# Editing a nanobody against a DUF6894 domain protein

The target is a DUF6894 domain-containing protein from Hyphomicrobiales, possibly a single domain of it, and the binder is a 118-residue nanobody. Every structure and outcome here is a model's prediction, untested by experiment.

Target: MTHYFIDTFDGMLDVRDGIGAEFASYDRACAEARRAVRDMIRDYTDDGGSRPISVSVRNRDGKTVYALRLDLSESFDRDD

Starting design: QVQLQESGGGLVQAGGSLRLSCAASGYSFRILNWGWYRQAPGKEREFVAAILFFGSTLYADSVKGRFTISRDNAKNTVYLQMNSLKPEDTAVYYCAASRDLGRPPDYWGQGTQVTVSS

Predicted structure:
């Protein structure tokens, strides 16, 4: 088990994980961070803007050891 | 902007139960860390419970086994189930949201009174 911290940005707020959690492996921590991105997409508003969503995994030394950024953009040609 | 409103407080006899609710509005409900704090008259506000984005929970030693924090992402609502209440649990209870649990909460509710009579 290894301790990692998962920080998030949902396009509106940055949230720092000051507690962290024990993970069976580095790969498991990265998988959990990826799942967090999928969950944040579910909350994404239909406001027509482009907003980045991101996640990062930090180790005990404070080093970022994984990061994922998703840039979501929409294009509209209104059918009035 | 994140706004919080507590409800569910009241008067209860020792040994009883109450369920507090915190209705949140604004953005980022899912990724924020949610918590409950309480303040008895003449005392400093103290931590009660928190629930993190990934589902981990933290409790003050004085409430472990009696209180349960939970959340419902579909309703943007955080709950505190309080069982086996004691007179020393009497306080104003505040819902709070934090961008970093290592620092004071960023957003606070107005508070709801819980009074436990003997």
């Amino acid at each position: 088990m290894t301790h990692y911290f998962i920080d998030t940005f949902d396009g509106m707020l940055d949230v720092r994980d000051g507690i962290g959690a024990e993970f069976a492996s580095y790969d498991r921590a990265c998988a959990e961070a990826r799942r967090a991105v999928r969950d944040m997409i579910r909350d994404y508003t239909d406001d027509g803007g482009s907003r980045p969503i991101s996640v990062s995994v930090r180790n005990r030394d404070g080093k970022t050891v994984y990061a994922l950024r998703l840039d979501l953009s929409e294009s509209f040609d209104r059918d009035d | 902007q994140v706004q919080l409103q507590e409800s569910g407080g009241g008067l209860v006899q020792a040994g009883g139960s109450l369920r507090l609710s915190c209705a949140a509005s604004g953005y980022s409900f899912r990724i924020l860390n949610w918590g409950w704090y309480r303040q008895a008259p003449g005392k400093e506000r103290e931590f009660v419970a928190a629930i993190l984005f990934f589902g981990s929970t933290l409790y003050a030693d004085s409430v472990k086994g009696r209180f349960t924090i939970s959340r419902d992402n579909a309703k943007n609502t955080v709950y505190l189930q309080m069982n086996s209440l004691k007179p020393e649990d009497t306080a104003v209870y505040y819902c709070a949201a934090s961008r970093d649990l290592g620092r004071p909460p960023d957003y606070w509710g107005q508070g709801t009174q819980v009074t436990v009579s003997s």

Numbering runs sequentially along each chain and follows no antibody scheme. The nanobody's CDR1 lies across the target's D10, M12 and L13 and reaches a helix at D39, M40 and D43. CDR2 rests on strand residues I6 and T8, helix residues E32 and A36, and loop residue I19. CDR3 runs along the same target loop, from D14 to I19.

Each mutant is compared with the reference, the best design so far, which at first is the starting design.

## L101F

L101 in CDR3 leans on the target's I19. With phenylalanine there, computed binding goes down. The model cannot place this mutant with confidence, so there are no reliable contacts to read. The rigid ring may fit beside I19 less well than leucine.

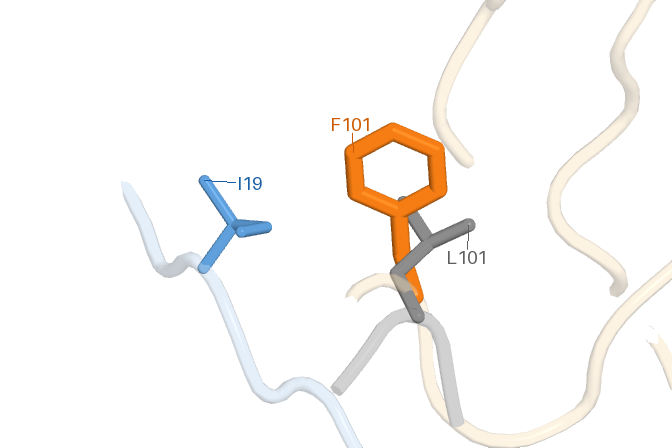
L101F near the target's I19, with the old side chain gray, the new one orange and target residues blue. In every panel, a dashed line is a polar contact in that particular model; a bond that most other predictions lack is treated as absent in the text.

## S28D

S28 in CDR1 hydrogen-bonds to the target's D10 and lies against L13. The aspartate mutant is much less likely to bind, by the model, and its position is uncertain. A carboxylate in place of the hydroxyl would remove a hydrogen-bond donor and put like charge beside D10.

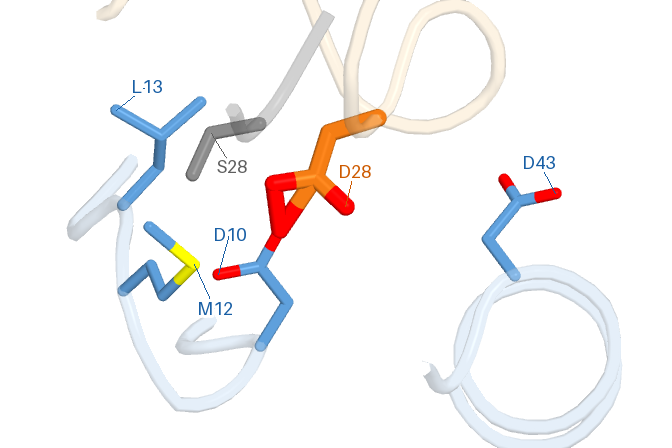
S28D with the target's D10, M12, L13 and D43.

## F53N

F53 in CDR2 sits against the target's T8 and A36, between strand and helix. Asparagine comes out behind in the prediction. N53 only grazes T8 and V15, and CDR1 shifts: R30 trades its salt bridge with the target's D43 for one with D39, and I31 replaces Y27 against L13. A small polar group probably covers this largely nonpolar patch poorly.

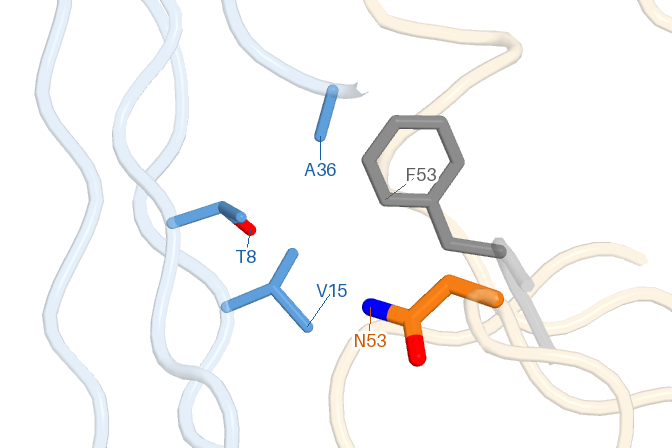
F53N with the target's T8, V15 and A36.

## R30N

R30 in CDR1 lies along the target's D39 and D43, forming a salt bridge with D43 while close to the like charge of R42. Asparagine is predicted to destabilize the complex greatly, and no dependable pose emerges. The edit removes both the charge and the long aliphatic stem, so this mutant alone cannot say which matters.

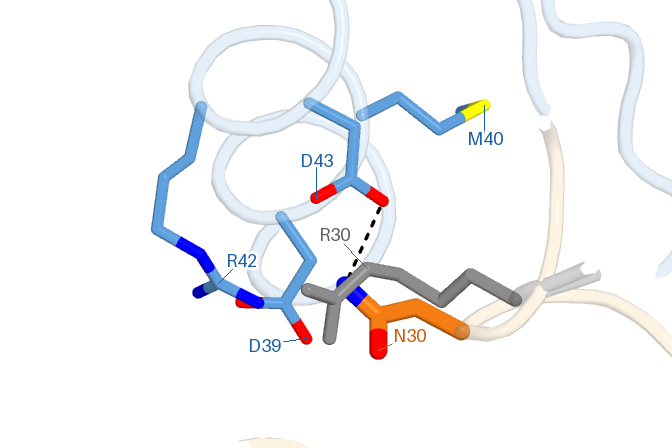
R30N with the target's D39, M40, R42 and D43.

## D100G

D100 in CDR3 rests against the target's R16 and forms a salt bridge with it. Computed binding falls steeply with glycine, and the model is unsure where the nanobody sits. Losing the charge pair is a plausible cause, and glycine may also loosen the loop.

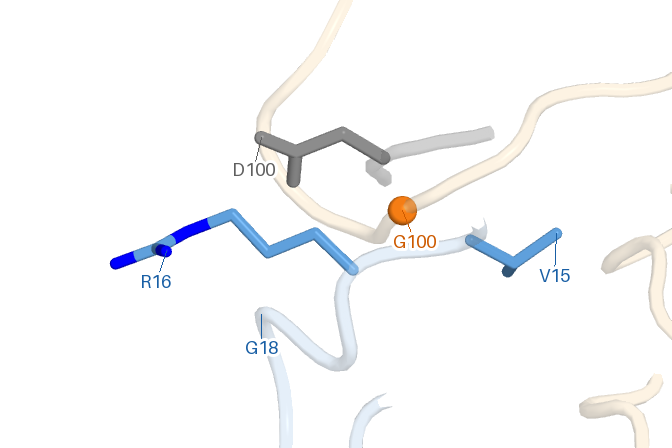
D100G laid onto the reference's pose, with the target's V15, R16 and G18.

## D100Y

The same aspartate, partner of the target's R16, now becomes tyrosine. This mutant finishes far behind in the prediction, again without a trustworthy pose. Neither removing the side chain nor supplying a large ring replaces aspartate, which suggests that a short acidic group suits the spot beside R16.

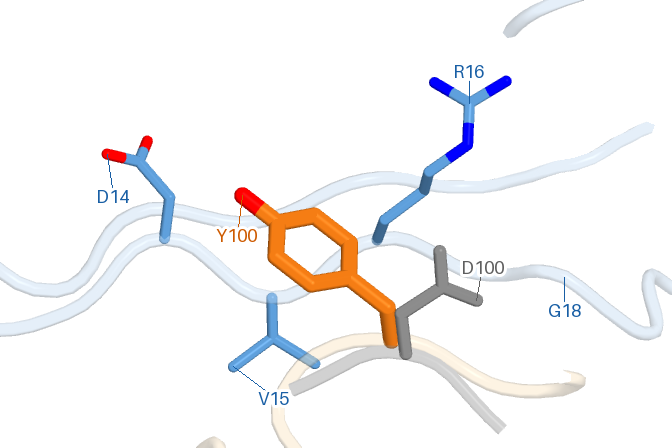
D100Y laid onto the reference's pose, with the target's D14, V15, R16 and G18.

## L58Y

L58 in CDR2 touches the target's I19. Tyrosine leaves computed binding about where it was, so the reference stays. Y58 only brushes I19, the binder's L52 loses contact with it, and R30 gains a hydrogen bond to the backbone of the target's D39. These changes may offset each other, or may all be minor.

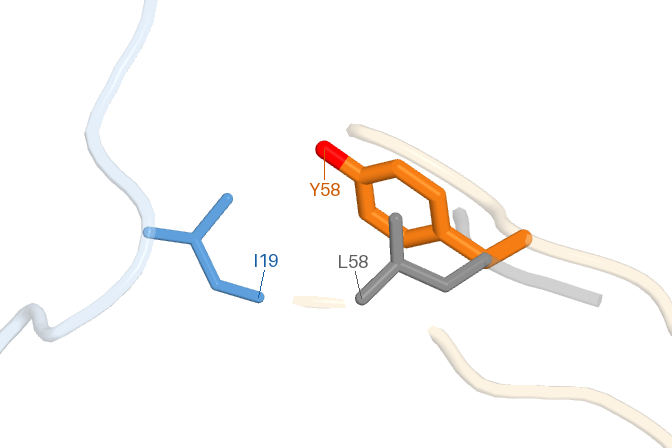
L58Y with the target's I19.

## S28F

S28, the binder's hydrogen-bond partner for the target's D10 and a neighbour of L13, becomes phenylalanine. The model finds this mutant far less likely to bind and cannot settle on its placement. Like aspartate, phenylalanine is larger than serine and lacks its hydroxyl, so the site appears to favor a small donor.

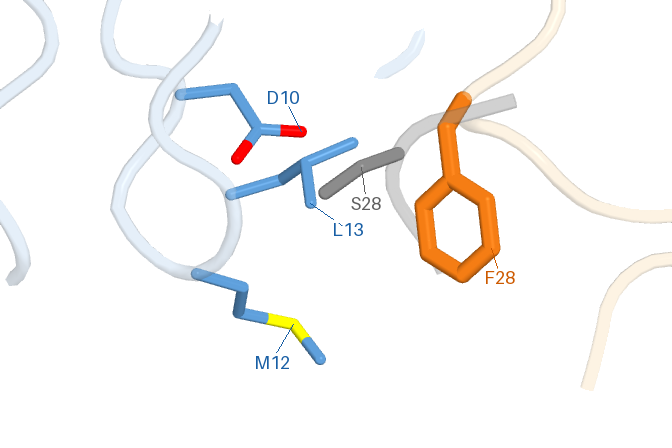
S28F with the target's D10, M12 and L13.

## L58I

The binder's L58, against the target's I19, is exchanged for its isomer isoleucine. The prediction is essentially unchanged, and leucine stays. I58 keeps the I19 contact, so the position of the branch seems to matter little.

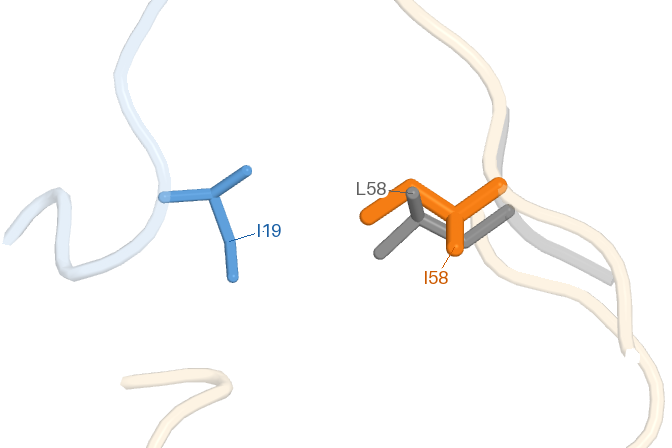
L58I with the target's I19.

## S98F

S98 in CDR3 only skims the target's V15. Phenylalanine sends computed binding sharply down and leaves the pose in doubt. So faint a contact does not explain the loss. The ring may disturb the shape of CDR3, whose next residue, R99, hydrogen-bonds to the target's backbone.

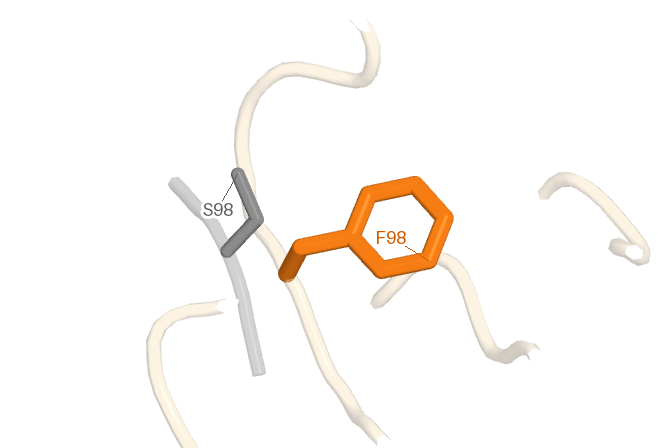
S98F, with no target residue close enough to be drawn.

## R30L

The binder's R30, which pairs with the target's D43 and sits near D39 and R42, becomes leucine. The edit is predicted to stabilize the complex, and this mutant becomes the reference.

L30 nestles against the target's D39 and M40, with neither the salt bridge nor the like-charge approach to R42. Asparagine also removed the charge yet fared much worse, so relief of repulsion cannot be the whole reason. The likelier lesson is that this stretch of helix favors nonpolar contact, which arginine's stem partly supplied.

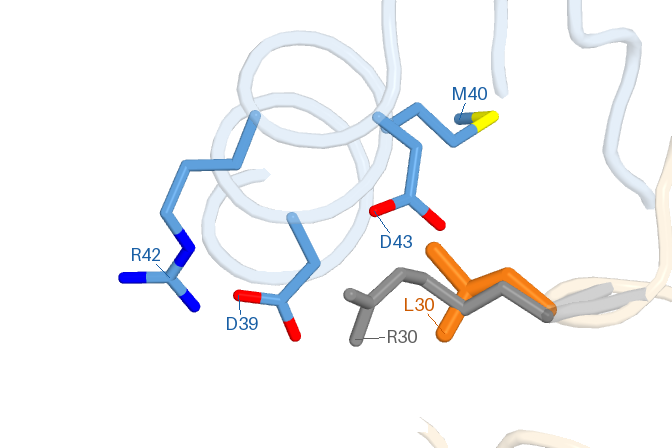
R30L with the target's D39, M40, R42 and D43.

## N33I

N33 in CDR1 has only glancing contact with the target's V15 and R16. With isoleucine, computed binding goes up, and the reference becomes R30L/N33I.

I33 sits properly against V15. Nearby, the binder's I31 gains the target's F9, F53 gains I6, and F54 leaves A36 and picks up D17. Replacing an amide with a branched hydrocarbon probably suits the valine and helps the surrounding hydrophobic residues settle.

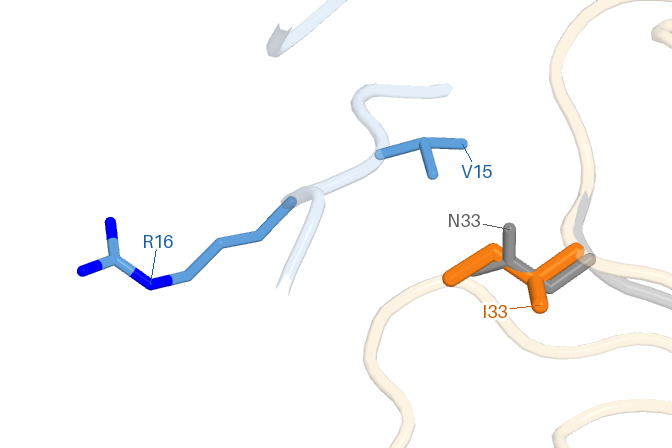
N33I with the target's V15 and R16.

## L30N

The binder's L30, against the target's D39 and M40, becomes asparagine. This mutant comes out behind in the prediction, so leucine is kept. N30 hydrogen-bonds to D43, but leucine's packing is gone and the binder's I31 loses F9. In line with the earlier edits here, a polar bond seems not to repay the loss of nonpolar contact.

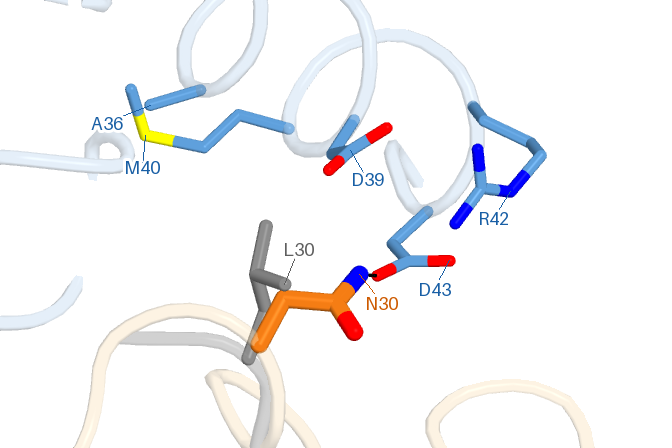
L30N with the target's A36, D39, M40, R42 and D43.

## L52N

L52 in CDR2 lies against the target's I19. Asparagine makes the design more likely to bind, by the model, and R30L/N33I/L52N is the new reference.

N52 hydrogen-bonds to the target's D17, while the binder's F54 moves off that residue. An amide is probably a better neighbour for the carboxylate than a phenyl ring. Giving up leucine may cost little because the binder's L58 and L101 still cover I19.

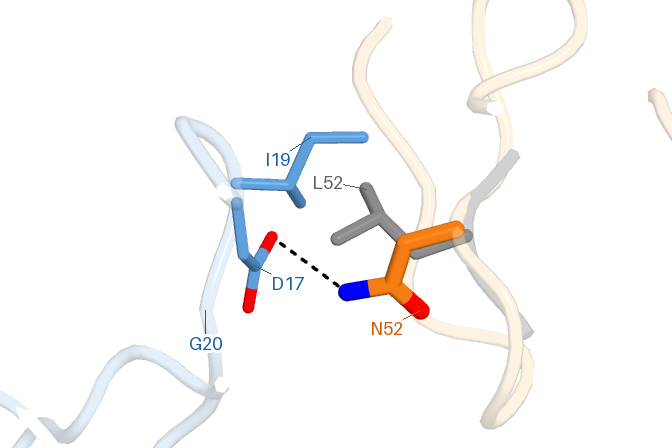
L52N with the target's D17, I19 and G20.

## L58I on R30L/N33I/L52N

The binder's L58 still touches the target's I19, and isoleucine is tried in this new setting. Computed binding holds roughly level, and the edit is not kept. I58 maintains the contact and the binder's N52 now reaches I19 too, with no clear benefit. Position 58 appears tolerant in both backgrounds.

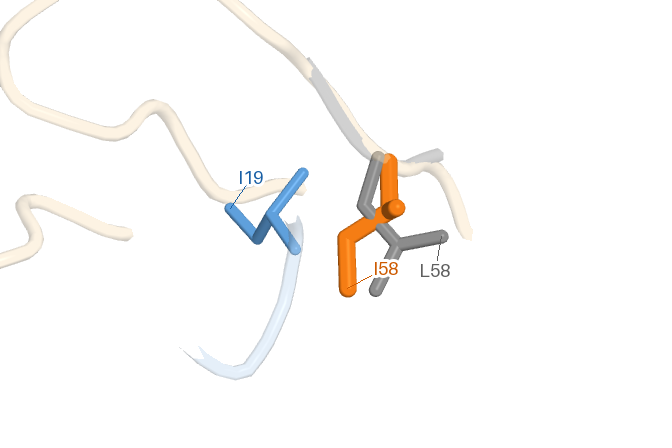
L58I in the R30L/N33I/L52N background, with the target's I19.

## F53I

The binder's F53 now spans the target's I6, T8 and A36. The isoleucine mutant is about as likely to bind as the reference, by the model, so phenylalanine stays.

I53 makes only faint contact with A36. The binder's I31 loses F9 and F54 loses G20 and F23, while N52 gains I19 and a hydrogen bond to the G20 backbone, and Y107 reaches L13. These gains may balance the losses. Nonpolar character may matter more here than the ring, though asparagine was tried in a different background.

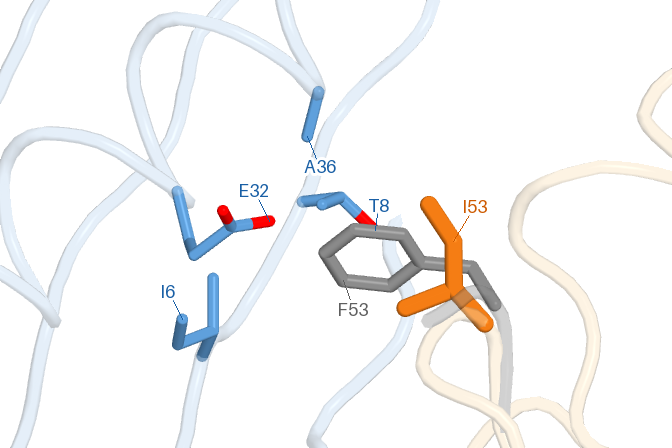
F53I with the target's I6, T8, E32 and A36.

## I51V

I51 in CDR2 is in marginal contact with the target's I19. Valine is predicted neither to stabilize nor to destabilize the complex appreciably, and it is not adopted. V51 remains just as peripheral. The binder's I31 loses the target's F9, which suggests that this contact is dispensable.

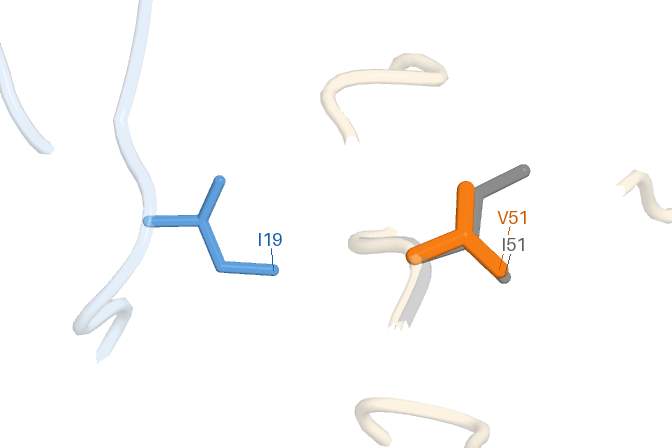
I51V with the target's I19.

## T57Q

T57 in CDR2 scarcely reaches the target's I19. Glutamine comes out about even in the prediction, and the reference stands. Q57 is no more engaged than threonine, probably because the position lies at the edge of the interface.

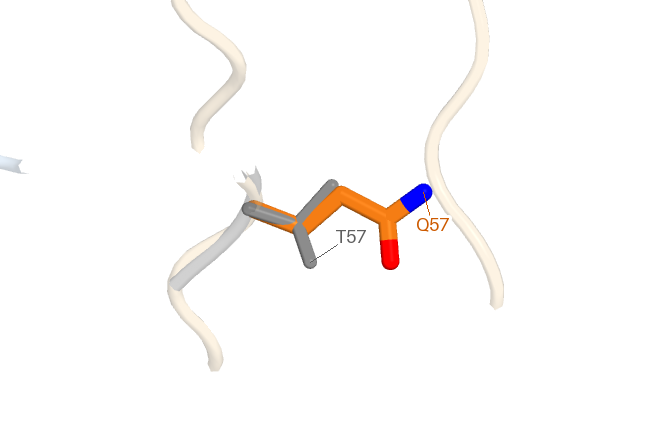
T57Q, with no target residue close enough to be drawn.

## The resulting design

The best design is R30L/N33I/L52N. It comes out far ahead of the start in the prediction, and the model is confident of its interface.

Final design: QVQLQESGGGLVQAGGSLRLSCAASGYSFLILIWGWYRQAPGKEREFVAAINFFGSTLYADSVKGRFTISRDNAKNTVYLQMNSLKPEDTAVYYCAASRDLGRPPDYWGQGTQVTVSS

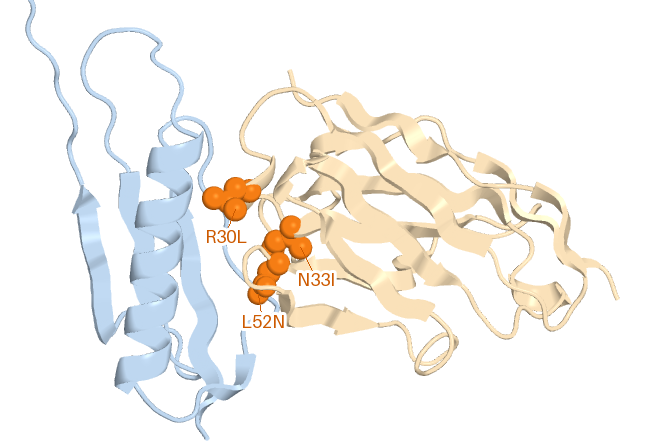
The whole final complex, with the target pale blue, the binder pale orange and the side chains changed by R30L/N33I/L52N as orange spheres.

## What this target wants from a binder

The predictions favor a hydrophobic centre made from CDR1 and CDR2. The binder's L30 covers the target's D39 and M40, I33 meets V15, and F53 spans I6, T8 and A36, although isoleucine does about as well there. The binder's Y27, I31, L32 and F54 extend this surface but were never edited, so their importance is inferred from contacts alone.

Around that centre, the model prefers short polar side chains matched to specific partners: S28 for the target's D10, N52 for D17 and D100 for R16. D100 still touches R16 in the final model, though the salt bridge is seen in the starting one. The binder's R99 adds a backbone hydrogen bond to R16, and leucine is favored over phenylalanine at 101, beside I19. Binder positions 51, 57 and 58 tolerate the substitutions tried without gaining from them.

The predictions argue against aromatic rings at binder positions 28, 98, 100 and 101, an acid at 28, glycine at 100, and asparagine at 30 or 53. Although the target is acidic here, its helix favors leucine at binder position 30 over either a salt bridge or a hydrogen bond to D43.